# Substitutions in a minibinder against nucleoid-associated protein CL917_10340

The target is nucleoid-associated protein CL917_10340, from Myxococcia.

Target sequence: MSSPDLGKMLEQAQRMQERMASLQEELALRRYEATSGGGMASAVVTGQLRVLELRIEPGLIQDGDAAMIQDLAAAAVNAALEKAQQGVQNELAQLQQSMGLPGVPGMGGGGR

Starting binder: MSDEEPSEEDILFLLFLYLVRRYFGGRSSEFYREQQREARGLPRRTRRAFEELLRAYEARERR

The predicted pose of the binder on its target:
């Protein structure tokens, strides 16, 4: 590593860490919502992958099909968690791009 | 092409992946896990330069 490059790289490392700490705080406040069964179940989770809310439509409860209630609740939660993980990935990809980091393989590269 | 000098971009990319693991751990996508696995294939000199940067960074953090 060239001598003057270490100082500049330390500055970039500090900026990178600050951006990540800030992003972590922001994601803790974000909410991601998903539904299942055409809205019969819905869930809200955070960017820290915590479930804040699970709503089940009363009509679904009145039908009394416990297996369907359980399946739709799990589907709503899993869908909300997937959105939250995509949100985290999107923010990290944006940070990576803003810092000019190309990645070891090409970004968005070919599948296998 | 073997690098005679470690690239700054690759060193900072290794730092980025280290910080992603440290700050976001299991919340990262499989895409970033794949990048972490491939990063282990980087030249030894690049990994040593990254470790040097990380040591300097951690020492600076204590101030």
């Amino acid at each position: 590593m060239s001598s003057p490059d270490l100082g500049k790289m330390l500055e970039q490392a500090q900026r990178m860490q600050e951006r990540m700490a800030s992003l972590q705080e922001e994601l803790a406040l974000r909410r991601y919502e998903a539904t299942s069964g055409g809205g019969m179940a819905s869930a809200v989770v955070t960017g820290q992958l915590r479930v804040l809310e699970l709503r089940i439509e009363p009509g679904l409860i009145q039908d009394g099909d416990a297996a369907m209630i359980q399946d739709l609740a799990a589907a709503a939660v899993n869908a909300a968690l997937e959105k939250a993980q995509q949100g985290v990935q999107n923010e990290l990809a944006q940070l990576q791009q803003s810092m000019g980091l190309p990645g070891v393989p090409g970004m968005g590269g070919g599948g296998r | 092409m073997s690098d005679e000098e470690p690239s700054e971009e690759d060193i900072l990319f290794l730092l980025f992946l280290y910080l992603v693991r440290r700050y976001f751990g299991g919340r990262s996508s499989e895409f970033y896990r794949e990048q972490q696995r491939e990063a282990r294939g980087l030249p030894r000199r690049t990994r040593r330069a990254f470790e040097e940067l990380l040591r300097a960074y951690e020492a600076r953090e204590r101030r």

All structures and binding changes here are computed predictions, not laboratory measurements.

## Candidate 1

The starting binder, our first parent, takes tyrosine in place of Glu8 and threonine in place of Arg27. Glu8 touches target Met9, near the like-charged target Asp5, and Arg27 lies against target Gln48 and Leu49. Would you keep this candidate or drop it?

Either way; predicted binding doesn't shift, so the parent stays. Tyr8 retains target Met9 without the charge repulsion, while Thr27 retains only target Leu49. Any effects may be small or may cancel.

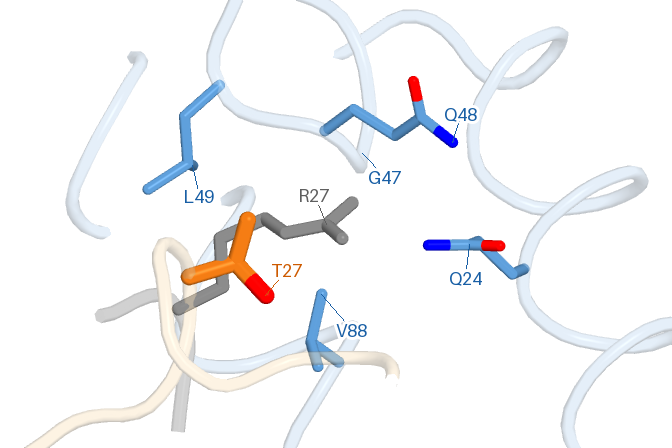
Threonine (orange) in place of binder Arg27 (gray), with target residues including Gln48 and Leu49 in blue. Throughout, dashed lines are the polar contacts of just the one model drawn; a bond that most other predictions lack is treated as absent in the text.

## Candidate 2

The binder takes arginine in place of Glu38, which touches target Pro105, and methionine in place of Leu42, a loop residue without lasting target contact. Does this compromise binding?

No, it is predicted to match the parent, which stays. Arg38 meets target Pro102 instead, and Met42 finds no partner. Charge seems unimportant at binder position 38.

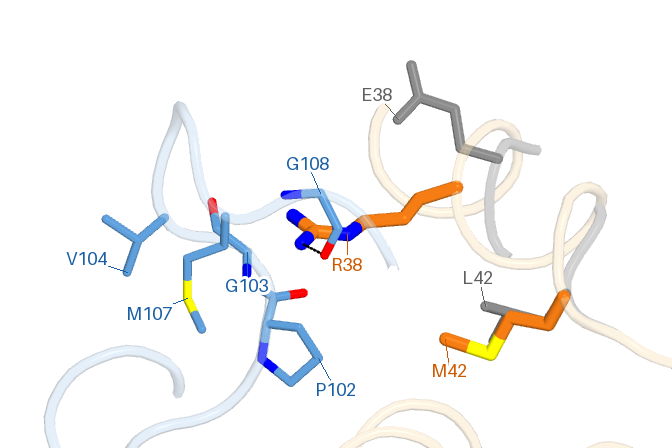
Arginine and methionine in place of binder Glu38 and Leu42, with target Pro102 and Met107, the parent overlaid on the new pose.

## Candidate 3

The binder takes isoleucine in place of Val20, which meets target Met20 and Leu92, and methionine in place of Tyr32, which has no regular target partner. What would you expect this to do to binding?

Probably nothing, by the prediction, and the parent stays. Ile20 touches the same pair and Met32 stays uninvolved, so the extra carbon at position 20 appears tolerated but unrewarded.

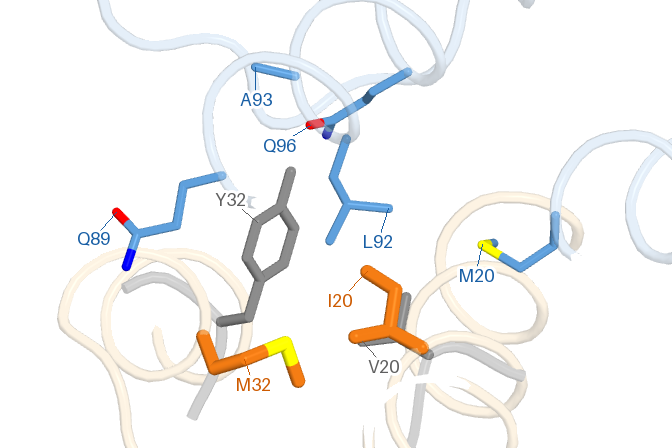
Isoleucine and methionine in place of binder Val20 and Tyr32, with target Met20 and Leu92.

## Candidate 4

This binder has asparagine in place of Phe13 and glutamine in place of Glu38. Phe13 grazes target Gln96, Leu101 and Gly103, while Glu38 rests against target Pro105. Does it bind less well than the parent?

No, just as well in the prediction; neither substitution is retained. Asn13 hydrogen-bonds to target Gln96 and contacts target Leu101 and Pro102, while Gln38 only brushes target Pro105. The new bond may merely replace bonds to water.

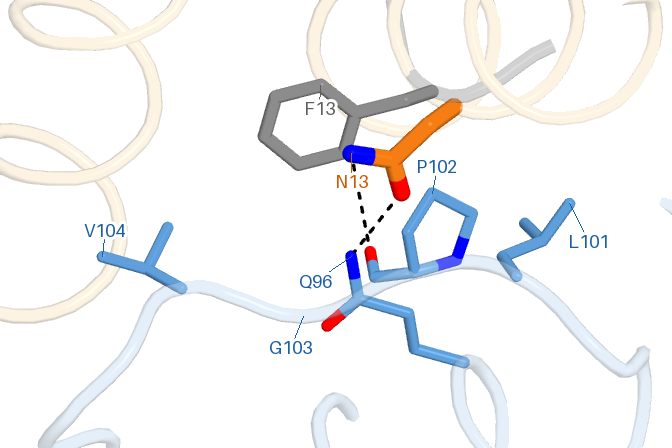
Asparagine in place of binder Phe13, with target Gln96, Leu101 and Pro102.

## Candidate 5

The binder takes proline in place of Glu8 and asparagine in place of Leu53. Both old residues touch target Met9, and Leu53, on the third helix, also meets target Leu10. Would you keep this or drop it?

Drop it; predicted binding suffers badly. Pro8 hardly reaches target Met9, and both Asn53 and binder Ala56 lose target Leu10. An amide probably suits this greasy patch poorly, though proline may also disturb the first helix.

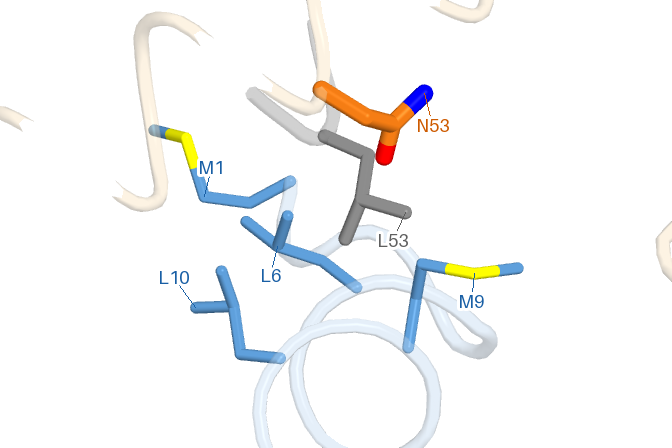
Asparagine in place of binder Leu53, with target Leu6, Met9 and Leu10.

## Candidate 6

This binder has alanine in place of Arg27 and phenylalanine in place of Tyr57. Arg27 touches target Gln48 and Leu49; Tyr57, on the third helix, covers target Ala13, Gln14 and Gln17. Does this compromise binding?

No, it is a predicted improvement and becomes the parent. Ala27 meets target Leu49 and Val88, and Phe57 keeps target Ala13 and Gln17. Binder Tyr23 settles against target Gln24, and binder Glu61 hydrogen-bonds to target Gln17. Shedding polar groups beside nonpolar surfaces may help, but neither substitution can be credited alone.

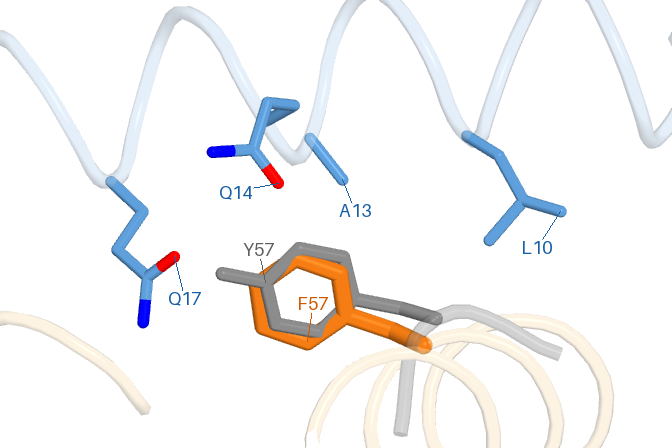
Phenylalanine in place of binder Tyr57, with target Ala13, Gln14 and Gln17.

## Candidate 7

The binder takes aspartate in place of Glu8, which touches target Met9, and tryptophan in place of Leu53, which touches target Met9 and Leu10. What should happen to binding, if anything?

It is predicted to weaken greatly, so the parent stays. Asp8 only skims target Met9. Trp53 adds target Ala13 to its partners, but binder Ala56 loses target Leu6 and Leu10. The bulky ring may wedge the helices apart, although the shorter Asp8 could contribute.

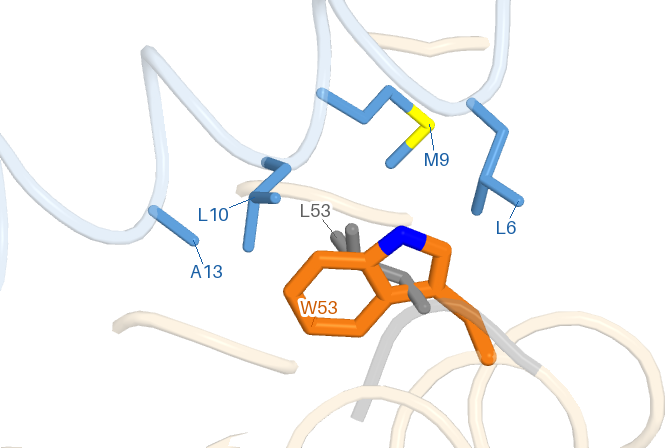
Tryptophan in place of binder Leu53, with target Met9, Leu10 and Ala13.

## Candidate 8

The binder's first helix takes methionine in place of both Leu12 and Leu19. Leu12 contacts target Met9, Gln12 and Met16; Leu19 contacts target Met16, Gln17 and Met20. Does this candidate bind less well?

No, just as well as modelled, and the parent stays. The methionines preserve those contacts, except that Met12 loses target Met16. A flexible hydrophobic chain of similar size seems an adequate replacement.

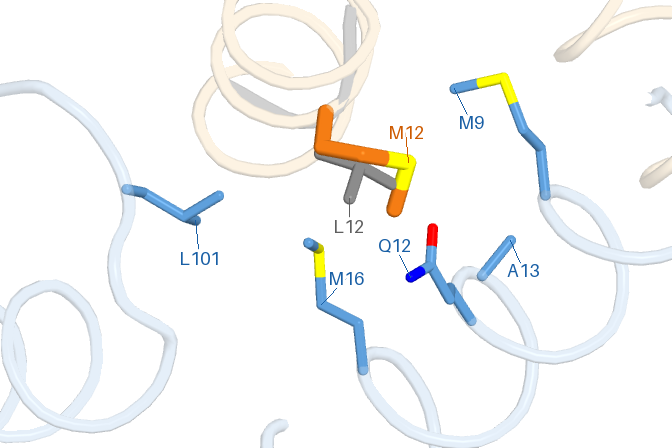
Methionine in place of binder Leu12, with target Met9, Gln12 and Met16.

## Candidate 9

This binder has valine in place of Phe16 and isoleucine in place of Leu19. Phe16 spans target Met16, Met20, Leu95, Gln96 and Leu101, while Leu19 meets target Met16, Gln17 and Met20. Would you keep it or drop it?

Drop it; computed binding falls sharply. Ile19 keeps its partners, but Val16 reaches only target Met16 and Gln96. Losing the bridging ring is the likelier cause, though both new residues branch near the backbone, which helices tend to disfavor.

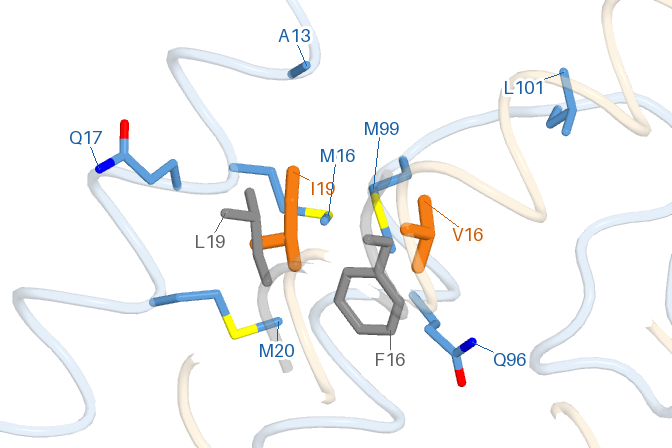
Valine and isoleucine in place of binder Phe16 and Leu19, with target Met16, Met20 and Gln96.

## Candidate 10

The binder takes aspartate in place of Ser2, a loop residue without a stable target contact, and arginine in place of Glu30, which hydrogen-bonds to target Gln89. Does this compromise binding?

No, predicted binding matches the parent, which stays. Asp2 remains unengaged, and Arg30 merely grazes target Gln86 and Gln89, suggesting that the hydrogen bond is dispensable.

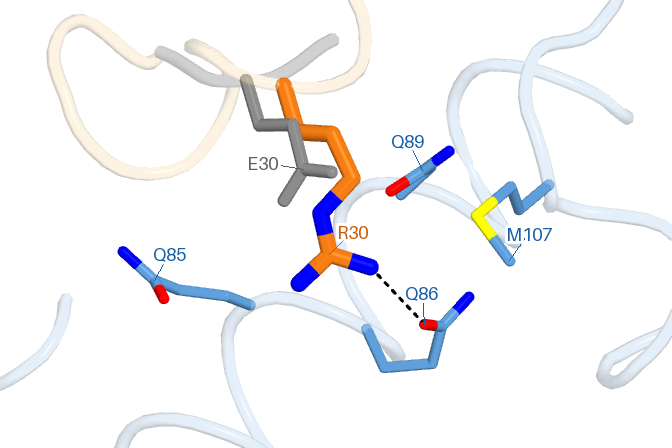
Arginine in place of binder Glu30, with target Gln86 and Gln89.

## Candidate 11

This binder has glutamate in place of Leu19 and tyrosine in place of Phe24. Leu19 touches target Met16, Gln17 and Met20; Phe24 sits among target Met20, Leu23, Gln24, Leu27 and Leu92. What would you expect this to do to binding?

Probably weaken it, the prediction says, so the parent stays. Tyr24 keeps its neighbors, adds target Val88 and hydrogen-bonds to the backbone of target Gln24. Glu19, however, retains only target Met20, and binder Val20 and Tyr23 lose some packing. A charge in this hydrophobic stretch is the likely problem, though tyrosine is not tested alone.

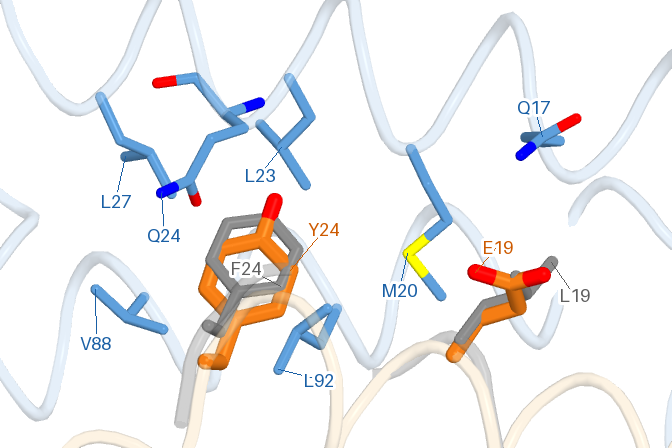
Tyrosine and glutamate in place of binder Phe24 and Leu19, with target Gln17, Met20 and Gln24.

## Candidate 12

The binder's first helix takes alanine in place of Glu9 and methionine in place of Leu15. Glu9 skims target Gly100, Leu101 and Pro102, and Leu15 contacts target Ala13 and Met16. Does this candidate bind less well?

No, it is predicted to bind better, and becomes the parent. Ala9 remains peripheral and Met15 keeps the same partners, so local contacts don't explain the gain. Binder Leu53 and Arg60 newly reach target Leu6 and Leu10 respectively, perhaps reflecting a subtle resettling.

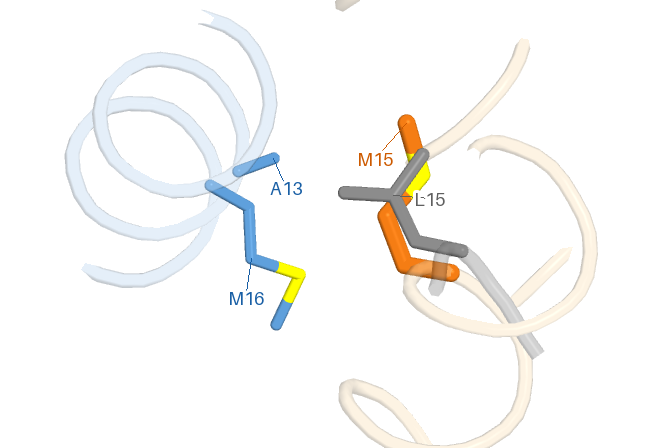
Methionine in place of binder Leu15, with target Ala13 and Met16.

## Candidate 13

This binder has tryptophan in place of Ala9 and arginine in place of Phe57. Ala9 brushes target Leu101 and Pro102, while Phe57 covers target Leu10, Ala13, Gln14 and Gln17. Would you keep it or drop it?

Drop it; modelled binding suffers greatly. Trp9 makes only glancing contact. Arg57 keeps target Leu10 and hydrogen-bonds to target Gln17, but leaves target Ala13 and Gln14, while binder Glu61 loses its bond to that same Gln17. The missing aromatic face probably matters most, though Trp9 may share the blame.

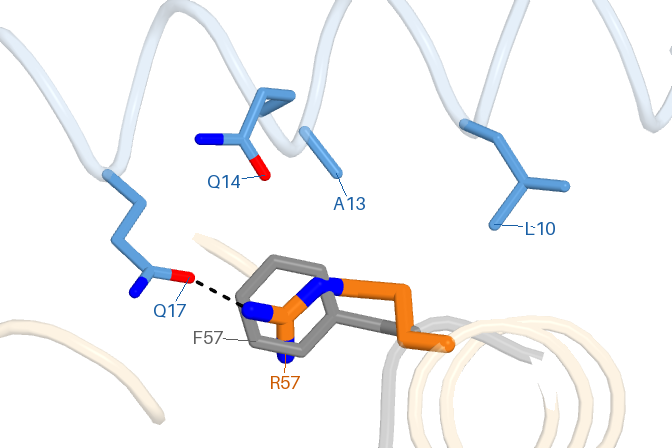
Arginine in place of binder Phe57, with target Leu10, Ala13, Gln14 and Gln17.

## Candidate 14

The binder takes histidine in place of Tyr23 and alanine in place of Glu34, which lacks a consistent target contact. Tyr23 hydrogen-bonds to target Gln17, lies against target Met20 and Ala21, and bonds through its backbone to target Gln24. Does this compromise binding?

No, it matches the parent in the prediction and is set aside. His23 preserves these interactions and adds a hydrogen bond to target Gln24; Ala34 stays unengaged. Either polar ring appears to serve.

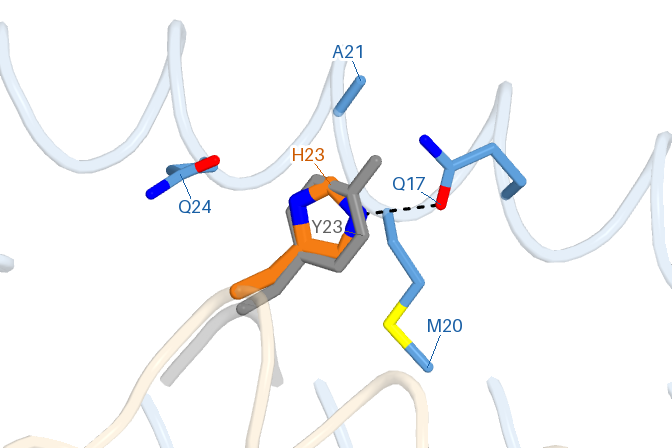
Histidine in place of binder Tyr23, with target Gln17, Met20, Ala21 and Gln24.

## Candidate 15

This binder has asparagine in place of Asp10 and glutamate in place of Arg60. Asp10 grazes target Pro102; Arg60 touches target Leu10 and Gln14, hydrogen-bonding to the latter. What effect on binding would you expect?

Probably none, as computed, and the parent stays. Asn10 remains marginal, and Glu60 keeps only target Leu10. The bond to target Gln14 apparently contributes little.

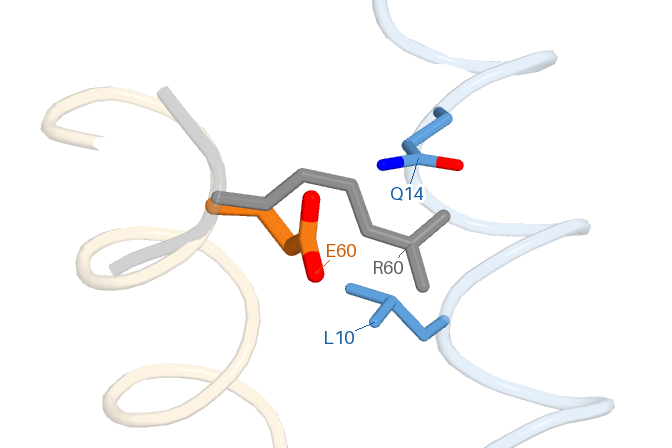
Glutamate in place of binder Arg60, with target Leu10 and Gln14.

## Candidate 16

The binder takes asparagine in place of Asp10, which brushes target Pro102, and glutamine in place of Glu52, which brushes target Met1 and Leu6. Does it bind less well than the parent?

No, it is expected to bind just as well, and the parent stays. Both amides keep those faint contacts, while binder Gln35 gains a hydrogen bond to the backbone of target Val104. These peripheral charges seem to matter little.

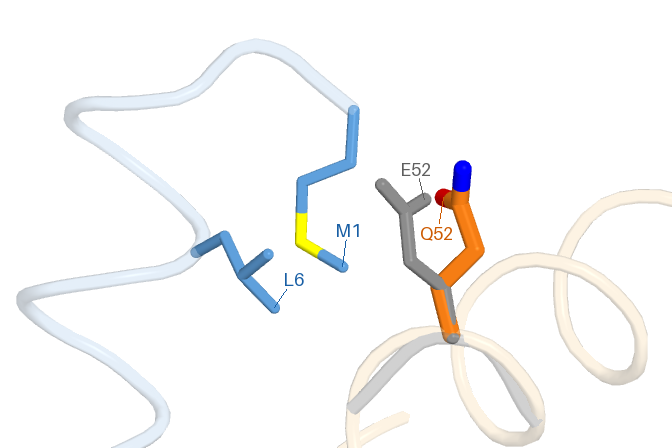
Glutamine in place of binder Glu52, with target Met1 and Leu6.

## Candidate 17

This binder has valine in place of Phe13, now resting on target Pro102, and asparagine in place of Ala56, which meets target Leu6 and Leu10. Would you keep it or drop it?

Either way; predicted binding holds level, and the parent stays. Val13 keeps target Pro102, while Asn56 retains only target Leu10, which binder Phe57 loses. Gains by binder Ala9 and Gln35 along the target's loop may compensate.

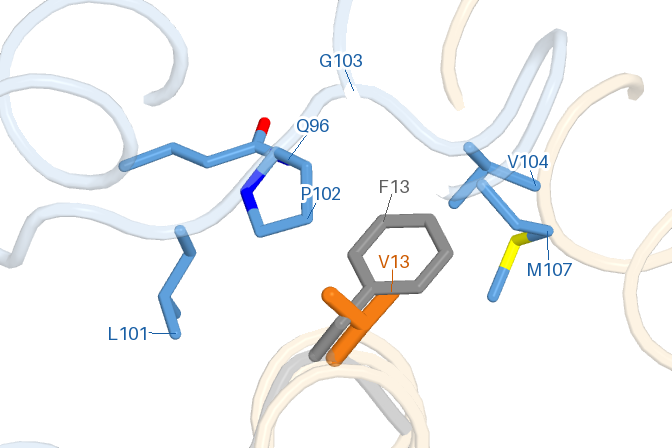
Valine in place of binder Phe13, with target Leu101, Pro102 and Gly103.

## Candidate 18

The binder's second helix takes alanine in place of both Ser28, which skims target Leu92, and Glu34, which has no regular target partner. Does this compromise binding?

No, predicted binding improves, and both substitutions are kept. Ala28 lightly contacts target Val88, Gln89 and Leu92, and Ala34 meets target Met107. The backbones of binder Gly26 and Glu30 gain hydrogen bonds to target Gln85 and Gln89 respectively. Alanine may steady this helix and let it sit closer. Ala34 brings no gain alongside His23 in candidate 14, which points toward Ala28 or the combination without settling it.

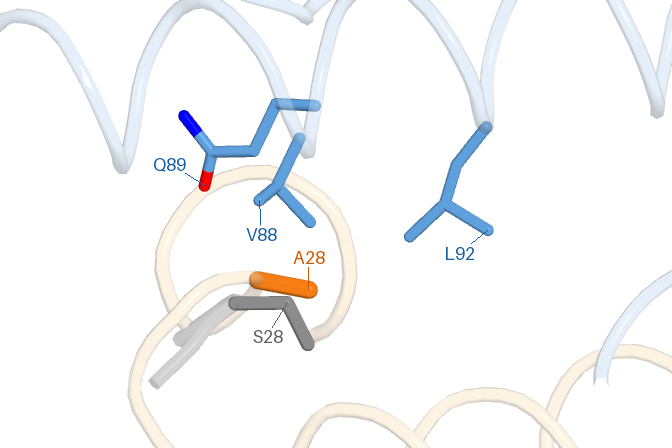
Alanine in place of binder Ser28, with target Val88, Gln89 and Leu92.

## What the target wants from a binder

Candidate 18 is the best design, with far better predicted binding than the start. It carries Ala9, Met15, Ala27, Ala28, Ala34 and Phe57.

Final binder: MSDEEPSEADILFLMFLYLVRRYFGGAASEFYRAQQREARGLPRRTRRAFEELLRAFEARERR

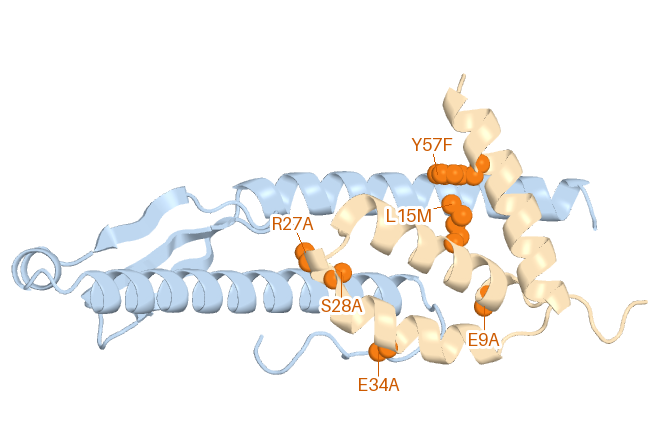
The final complex, with the target pale blue, the binder pale orange and side chains that differ from the start as orange spheres.

The predictions favor a hydrophobic first helix laid along target Met9, Met16 and Met20. On the binder, that means Ile11, leucine or methionine at 12, 15 and 19, valine or isoleucine at 20, and large rings at 16 and 24 that bridge the target's helices. Binder position 23 suits a ring able to hydrogen-bond to target Gln17.

On the binder's third helix, they favor a medium-sized hydrophobic residue, leucine, at 53 and an aromatic ring at 57. On its second, they favor alanines at 27, 28 and 34, though each gain comes from paired substitutions. Adjusting peripheral charges and side-chain hydrogen bonds does little.

The choices to avoid, each inferred from a paired substitution, are a small residue at binder position 16, a charge at 19 or 57, and a polar or oversized residue at 53.